Side-chain preferences of an antibody Fv modelled against a KTSC domain

The surface covered by the antibody spanned helical segments of the target and the loops and strand residues beside them, mixing charged and amide side chains with exposed tyrosines. The target was a KTSC domain-containing protein from Chitinophagaceae, possibly one domain of a longer chain. All structures and changes in binding described here were predictions, not measurements.

Target sequence: MPSTVIEYISYDAATQVLKVHFLSGAVYAYNDVPENIYEAFKKYKSKGTFLNKYIKDKYDFERIN

Starting Fv: VH: EVQLQQSGTVLARPGTSVKMSCKASGYTFTKHSMHWVKQRPGQGLEWIGSINPLTGRANYKQKFKGKAKLTAVTSASTAYMEVNSLTNEDSAVYYCTRADGSSALVYWGQGTLVTVSA VL: DIQMTQTTSSLSASLGDRVTIGCRASQDIDDQANWYQQKPDGAVRLLIYYADKLQSGVPSRFSGSGSGTHFSLTISNLEQEDIGTYFCHQNIQIPYTFGSGTKLEIK

Computed backbone of the complex, before any changes:
Amino acid sequence: MPSTVIEYISYDAATQVLKVHFLSGAVYAYNDVPENIYEAFKKYKSKGTFLNKYIKDKYDFERIN
Amino acid sequence: EVQLQQSGTVLARPGTSVKMSCKASGYTFTKHSMHWVKQRPGQGLEWIGSINPLTGRANYKQKFKGKAKLTAVTSASTAYMEVNSLTNEDSAVYYCTRADGSSALVYWGQGTLVTVSA
Amino acid sequence: DIQMTQTTSSLSASLGDRVTIGCRASQDIDDQANWYQQKPDGAVRLLIYYADKLQSGVPSRFSGSGSGTHFSLTISNLEQEDIGTYFCHQNIQIPYTFGSGTKLEIK
């Protein structure tokens, strides 16, 4: 099963919601993600690796589209 | 100036619950997560969980899910933690602490001592 | 969960000394390590964040270094007020975890 490739990420600091936009068109919103995690995510070379290691299964999430 | 004022010492019996408070001042309460940290006598610091006061959502270390409940009342700029089904293992000092943009725990309350004894 | 290890549980040093406290993470945490001081009365304050950045109001004799899995806190020109217990901490993922602490005594 091919991994889902991340197209880009966005972050709303006021609500602490991190959105992950996949090339497939799927968008996942991760709740209560601290800003330092978003900043680290932005600069990390492998977005997929960071998501799996530090975000997936750590924060509640929902698909929003 | 940022201040976190915690409620006073609690003497509790096993099997009961305790609800402690953390009143924040000197900043916009809803803009920063509030964290809770446990320290048993003579031991180190253990993260319990955090709450986003704007949304009311909380995250917990697994061992505290169902054991601790974090809430916040924005009109009172106060965060609360309730610990249920108290046992001797719950005897500790409990700190509230506010994270910053770095998510380091920058401001700390003075701690609430909870002693559980038969 | 990420384990933070401080192998030195206590150390004793003289006024004016330079001391270094080490901390190791069980996995790569990039620069997401922080250091806290707990005074004997229980008061806790942040000293260092992002591994090497000095928190506002903390004396410059405190410094941090490291990245990845190895981190250290250095206290130069040790003063009496530096008595306390020092904890490293990671905040790259929940649950946040702390080292077991290093108690510093002045002889």
């Amino acid at each position: 099963m091919p991994s889902t490739v991340i197209e880009y990420i966005s972050y709303d600091a006021a609500t602490q919601v991190l959105k992950v936009h996949f090339l497939s068109g799927a968008v996942y919103a991760y709740n209560d993600v601290p800003e330092n995690i978003y900043e680290a995510f932005k600069k990390y070379k492998s977005k997929g690796t960071f998501l799996n290691k530090y975000i997936k299964d750590k924060y509640d999430f929902e698909r929003i589209n | 100036e940022v201040q976190l004022q915690q409620s006073g010492t609690v003497l509790a019996r096993p099997g009961t619950s305790v609800k402690m408070s953390c009143k924040a001042s000197g900043y916009t309460f809803t803009k920063h997560s509030m964290h809770w940290v446990k320290q048993r006598p003579g031991q180190g610091l253990e993260w319990i969980g955090s709450i986003n006061p704007l949304t009311g959502r909380a995250n917990y270390k697994q061992k505290f899910k169902g054991k601790a409940k974090l809430t916040a009342v924005t009109s009172a700029s106060t965060a609360y933690m309730e610990v249920n089904s108290l046992t001797n293992e719950d005897s500790a000092v409990y700190y509230c602490t506010r994270a910053d943009g770095s998510s380091a725990l920058v401001y700390w309350g003075q701690g609430t001592l909870v002693t559980v004894s038969a | 969960d990420i384990q933070m290890t401080q192998t030195t549980s206590s150390l004793s040093a003289s006024l004016g000394d330079r001391v270094t406290i080490g901390c190791r993470a069980s996995q790569d945490i990039d620069d997401q390590a922080n250091w806290y001081q707990q005074k004997p009365d229980g008061a806790v304050r942040l000293l260092i964040y992002y591994a090497d950045k000095l928190q506002s109001g903390v004396p410059s004799r405190f410094s941090g270094s490291g990245s990845g899995t190895h981190f250290s806190l250095t206290i130069s020109n040790l003063e009496q007020e530096d008595i306390g217990t020092y904890f490293c901490h990671q905040n790259i993922q929940i649950p946040y975890t702390f080292g077991s602490g290093t108690k510093l005594e002045i002889k």

Numbering runs sequentially along each chain. Antibody residues are marked HC (heavy chain) or LC (light chain), and unmarked residues belong to the target. Each candidate was built on and compared with the baseline, the best design up to that point. The starting Fv could not be placed reliably on the target.

LC Q93L, in CDR-L3, improved the modelled interface and became the baseline. The complex now had a defined arrangement, with the leucine lying against Tyr54 and Lys58. An aromatic ring and the hydrocarbon stem of a lysine probably suited leucine better than a polar amide.

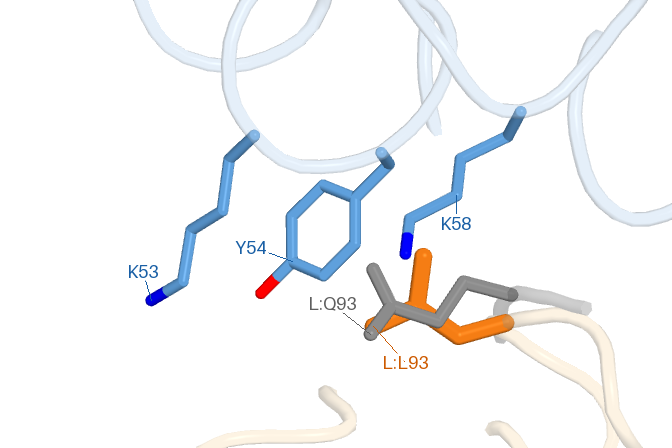
LC Q93L near Lys53, Tyr54 and Lys58, with the old side chain gray, the new one orange and target residues blue. Dashes in these pictures mark polar contacts in a single prediction; a bond that most other predictions lack is treated as absent in the text.

With HC S103F + LC I92L, the modelled interface deteriorated. HC Ser103 in CDR-H3 had hydrogen-bonded to Asn36, and LC Ile92 in CDR-L3 had rested on Tyr54. The candidate had no dependable binding geometry, and the pair alone could not show which mutation was responsible.

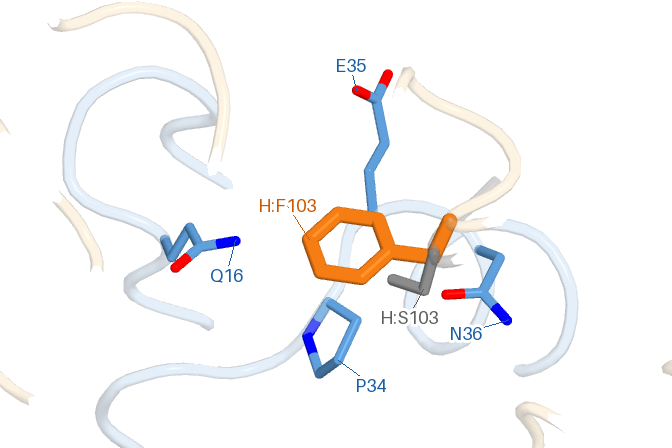
HC S103F near Gln16, Pro34, Glu35 and Asn36.

LC I92L by itself left the modelled interface essentially unchanged and was not kept. Leucine met Tyr54 as isoleucine had, although a backbone hydrogen bond between LC Asp28 and Tyr54 disappeared. This tolerance implicated HC Phe103 in the preceding result, plausibly because a large ring could not replace a small hydroxyl beside Asn36.

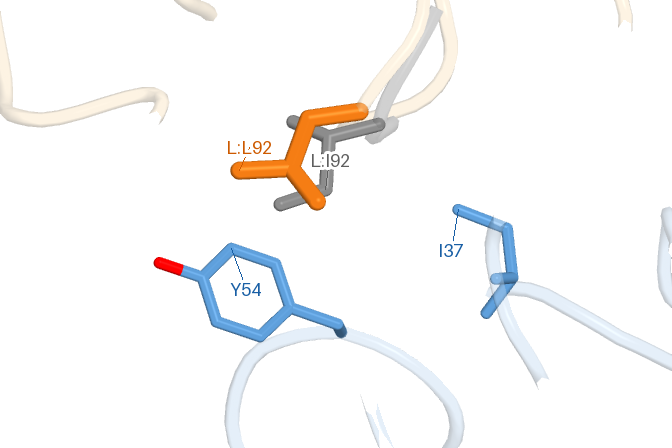
LC I92L beside Ile37 and Tyr54.

HC N52R, in CDR-H2, made the modelled interface deteriorate sharply. The asparagine had hydrogen-bonded to Asp32, whereas the arginine variant could not be positioned with confidence. Although its charge complemented the aspartate, arginine may have been too long for the site.

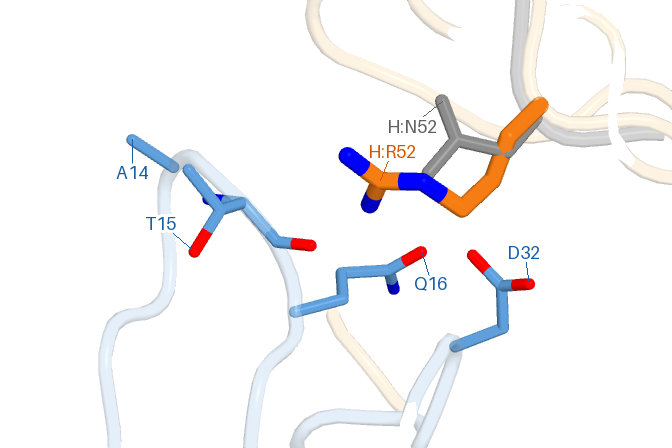
HC N52R laid onto the earlier design's pose, near Ala14, Thr15, Gln16 and Asp32.

For LC D28H + LC Y50L, the modelled interface held level, and the baseline stayed. Histidine in CDR-L1 preserved the backbone hydrogen bond with Tyr54, while leucine in CDR-L2 gave up the tyrosine's contact with Asn36. HC Ser103 settled against Asn36 and LC Asp30 against Tyr44, but LC Ile94 left Lys58, so gains and losses may have balanced.

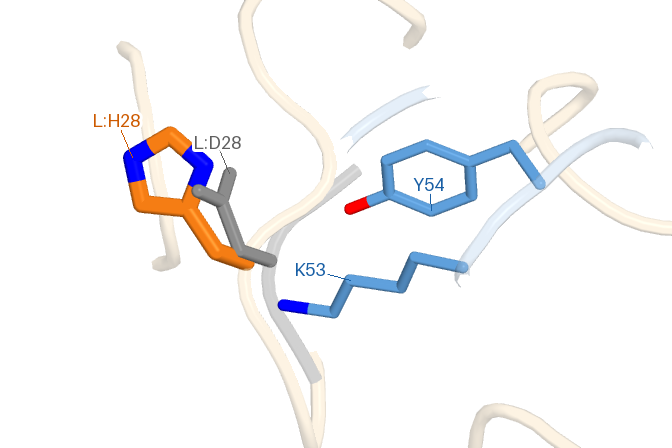
LC D28H beside Lys53 and Tyr54.

The modelled interface improved with HC G101S, which was carried forward. Serine in CDR-H3 kept the glycine's main-chain hydrogen bond with Asn36 and added packing on Glu35. Elsewhere, HC Asn52 gained a hydrogen bond to Gln16 and LC Ile94 lost touch with Lys58. A small side chain may have filled spare room while restraining a flexible loop.

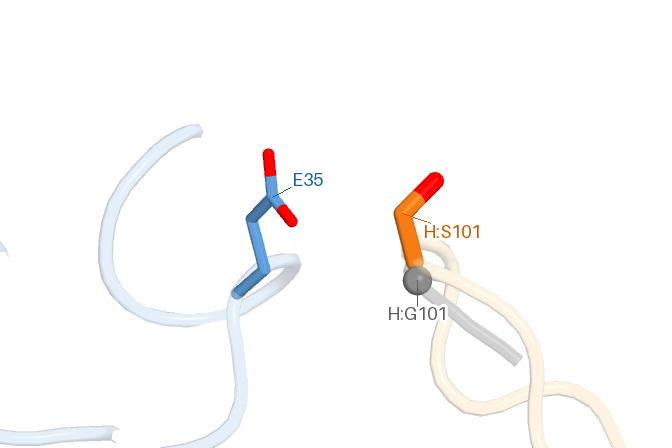
HC G101S beside Glu35.

LC L93V caused the modelled interface to deteriorate. Valine still touched Tyr54 and Lys58, and LC Ile94 regained Lys58, so the contacts did not explain the decline. The shorter side chain perhaps covered that patch less fully.

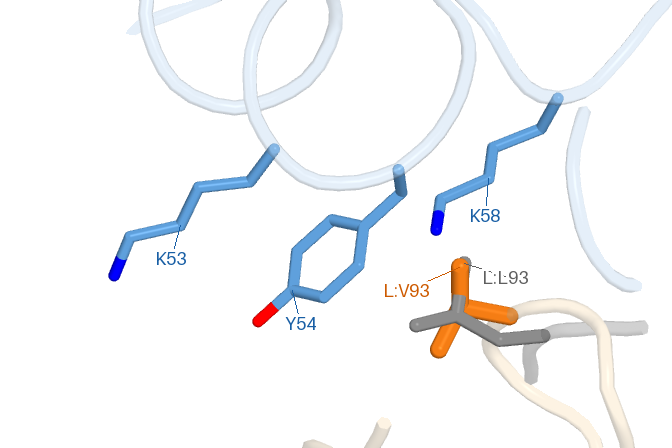
LC L93V near Lys53, Tyr54 and Lys58.

HC S101T + HC S102W brought a large deterioration in the modelled interface. HC Ser101 had engaged Glu35 and Asn36, while HC Ser102 only grazed Asn36. With both enlarged, no reliable complex emerged. Crowding of CDR-H3 against the helix was a plausible cause, but neither mutation could be singled out.

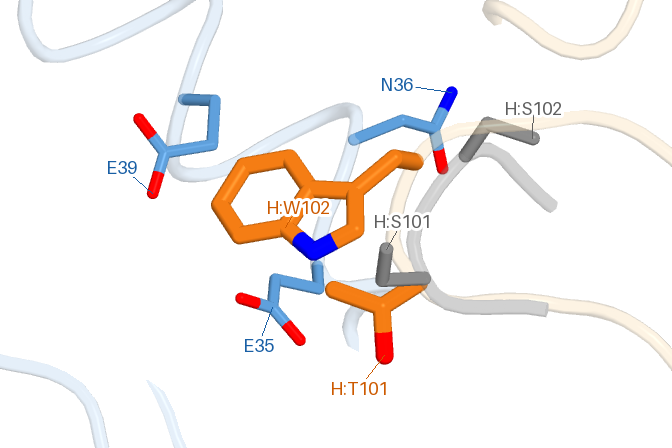
HC S101T + HC S102W laid onto the earlier design's pose, near Glu35, Asn36 and Glu39.

LC Y50E made no appreciable difference to the modelled interface and was set aside. Packing on Asn36 gave way to a salt bridge with Lys43, and HC Ser33 and LC Asp30 picked up Gln16 and Tyr44, respectively. However, LC Lys53 came near the similarly charged Lys43, and HC Ser101 lost its main-chain bond with Asn36, possibly cancelling those gains.

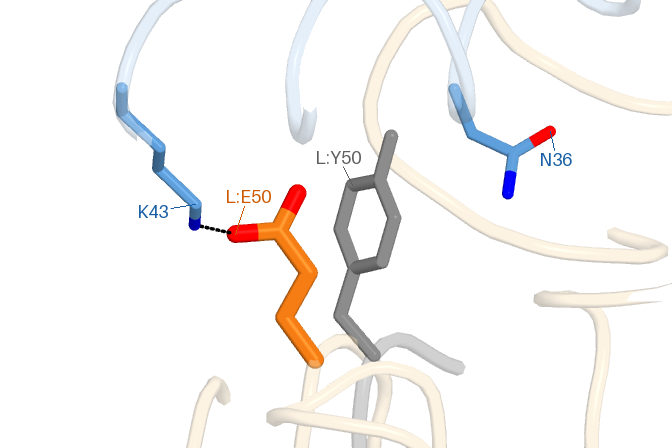
LC Y50E near Asn36 and Lys43.

After LC Q32Y, in CDR-L1, the modelled interface deteriorated. The glutamine's hydrogen bond to Asn36 was exchanged for tyrosine packing on Ala40, and LC Asp28 lost its backbone bond with Tyr54. New hydrogen bonds from HC Ser33 to Gln16 and HC Asn52 to the Ala14 backbone did not compensate, suggesting that Asn36 needed a polar partner here.

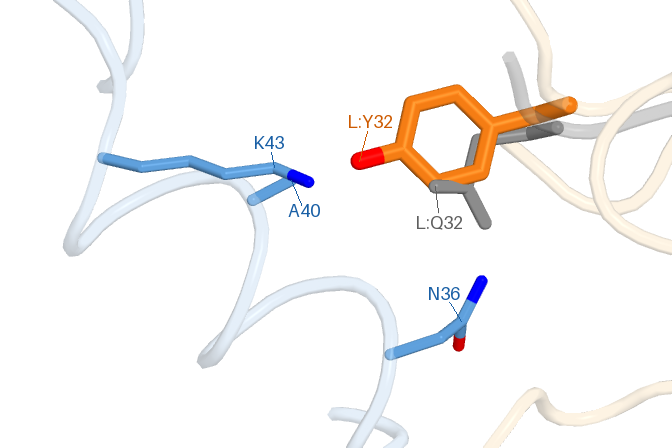
LC Q32Y near Asn36, Ala40 and Lys43.

The modelled interface deteriorated under HC S102R. Serine had brushed Asn36, but arginine found no lasting partner, even with the acidic Glu35 nearby. HC Asn52 also switched its hydrogen bond from Gln16 to Asp32. The long side chain may have disturbed the loop while contributing nothing.

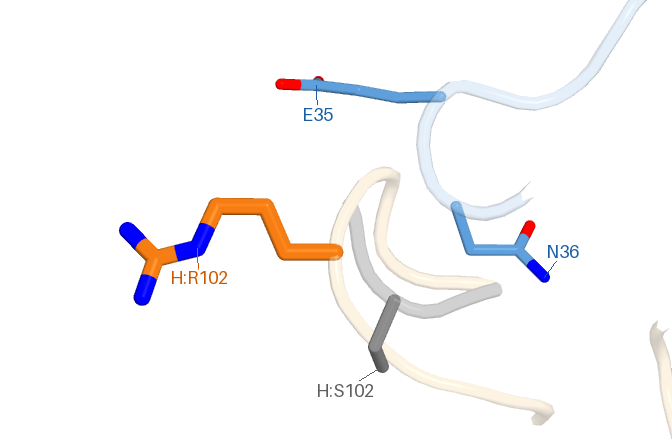
HC S102R near Glu35 and Asn36.

HC R57T + HC S102Y led the modelled interface to deteriorate. In CDR-H2, arginine had packed on Asp32 and formed a salt bridge with it, whereas threonine merely skimmed Asp32 and Asp60. The tyrosine packed on Asn36 and HC Ser103 reached Pro34, but the main-chain bond of HC Ser101 moved from Asn36 to Glu35, and HC Asn52 again traded Gln16 for Asp32. Either the lost charge pair or the bulkier CDR-H3 could have been responsible.

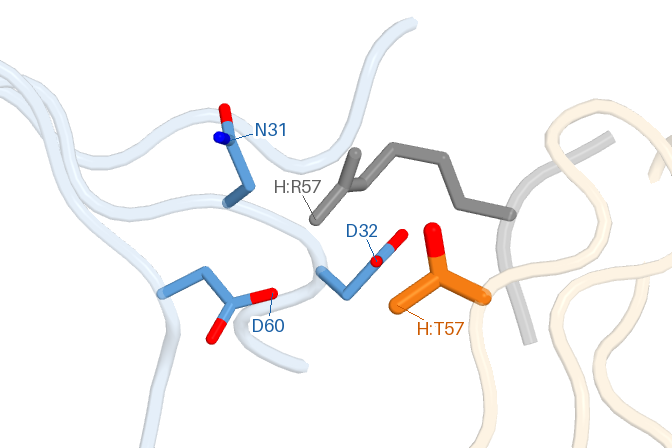
HC R57T near Asn31, Asp32 and Asp60.

HC S103T added just a methyl group, and the modelled interface deteriorated. Serine had both hydrogen-bonded to and packed on Asn36, while threonine made no persistent contact. The main-chain bond between HC Ser101 and Asn36 also vanished, although LC Ile94 reached Tyr59. Together with the phenylalanine result, this suggested a site with room for little more than serine.

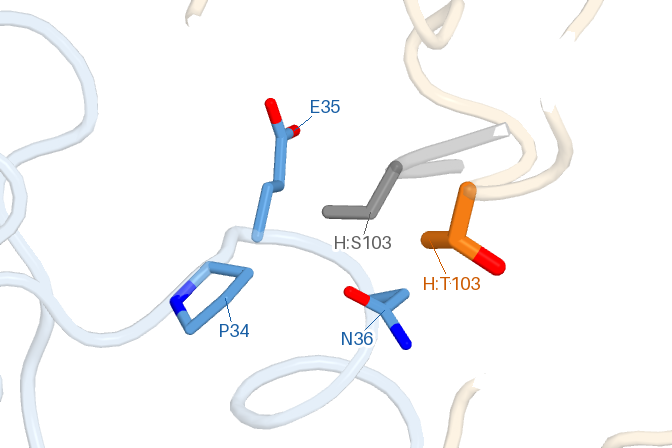
HC S103T near Pro34, Glu35 and Asn36.

LC Y50H left the modelled interface about as it was and was not adopted. Histidine made only marginal contact with Asn36, while HC Ser33 bonded to Gln16 and LC Ile92 packed on Phe50. Three chemically different replacements had now been tolerated, so the tyrosine appeared dispensable.

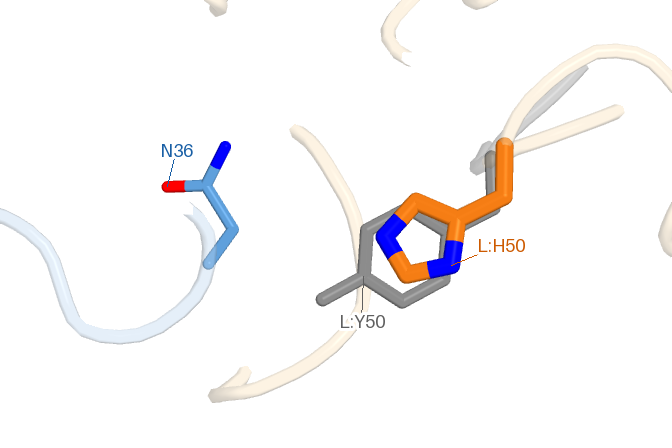
LC Y50H beside Asn36.

With HC T30Y, in CDR-H1, the modelled interface was effectively unaltered, and the baseline stood. Neither threonine nor tyrosine held a contact with the target, so the position probably lay outside the binding surface.

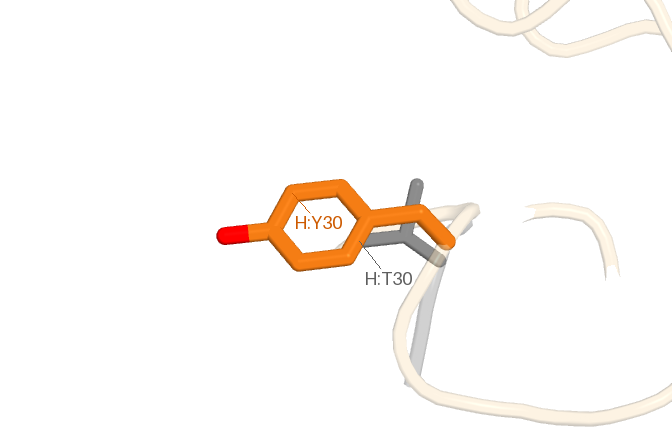
HC T30Y, with no target residue close enough to be drawn.

HC S33N + LC D30E improved the modelled interface, and both entered the baseline. In CDR-H1, asparagine turned a glancing contact with Gln16 into a hydrogen bond. In CDR-L1, where aspartate had lacked a stable partner, glutamate formed a salt bridge with Lys53 and both hydrogen-bonded to and packed on Tyr54. Extra reach plausibly helped at each position, but their contributions were not separated.

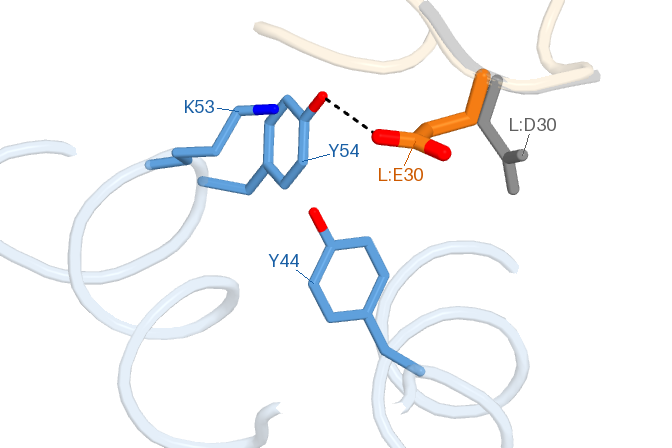
LC D30E near Tyr44, Lys53 and Tyr54.

On introducing HC L54F, in CDR-H2, the modelled interface improved, and the mutation was retained. Leucine had touched Ala14, whereas phenylalanine covered both Ala14 and Thr15, and HC Asn59 came to rest on Asp32. The broad ring probably buried more of these small loop residues.

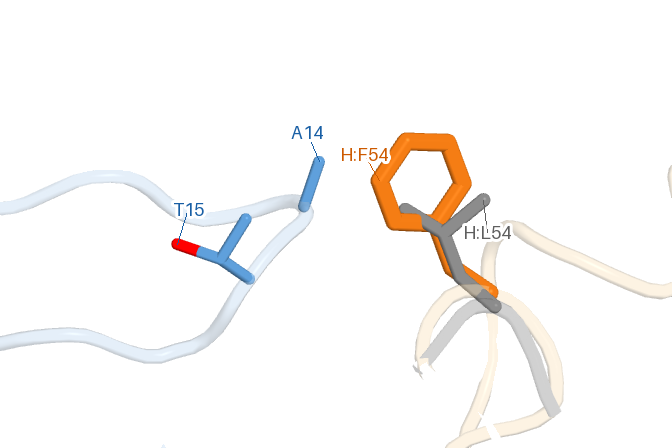
HC L54F beside Ala14 and Thr15.

The best design overall therefore combined HC S33N + HC L54F + HC G101S with LC D30E + LC Q93L. Its modelled interface was confidently defined and greatly improved over the start.

Final Fv: VH: EVQLQQSGTVLARPGTSVKMSCKASGYTFTKHNMHWVKQRPGQGLEWIGSINPFTGRANYKQKFKGKAKLTAVTSASTAYMEVNSLTNEDSAVYYCTRADSSSALVYWGQGTLVTVSA VL: DIQMTQTTSSLSASLGDRVTIGCRASQDIEDQANWYQQKPDGAVRLLIYYADKLQSGVPSRFSGSGSGTHFSLTISNLEQEDIGTYFCHQNILIPYTFGSGTKLEIK

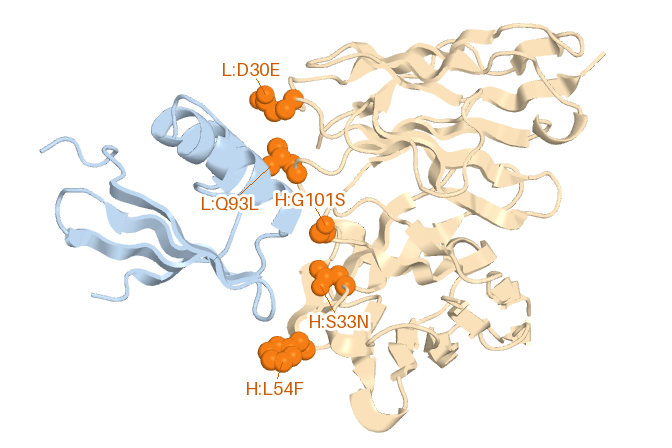
The whole final complex, with the target pale blue, the binder pale orange and side chains that differ from the start as orange spheres.

Taken together, the predictions favored compact polar groups around Asn36, with hydrophobic cover on either side. Asn36 was held by the side chains of HC Ser103 and LC Gln32 and by backbone bonds involving HC Ser101 and LC Asn91. On one flank, Tyr54 and Lys58 suited leucine at LC 93, supported by isoleucine or leucine at LC 92, while LC Glu30 and LC Asp28 supplied acidic partners for Lys53. On the other, Ala14 and Thr15 suited an aromatic ring at HC 54, asparagines at HC 33 and HC 52 bonded to Gln16, and HC Arg57 paired with Asp32. LC 50 and HC 30 tolerated change without benefit. The predictions argued against anything larger than serine at HC 101 to 103, arginine at HC 52, tyrosine at LC 32 and shortening of the leucine at LC 93.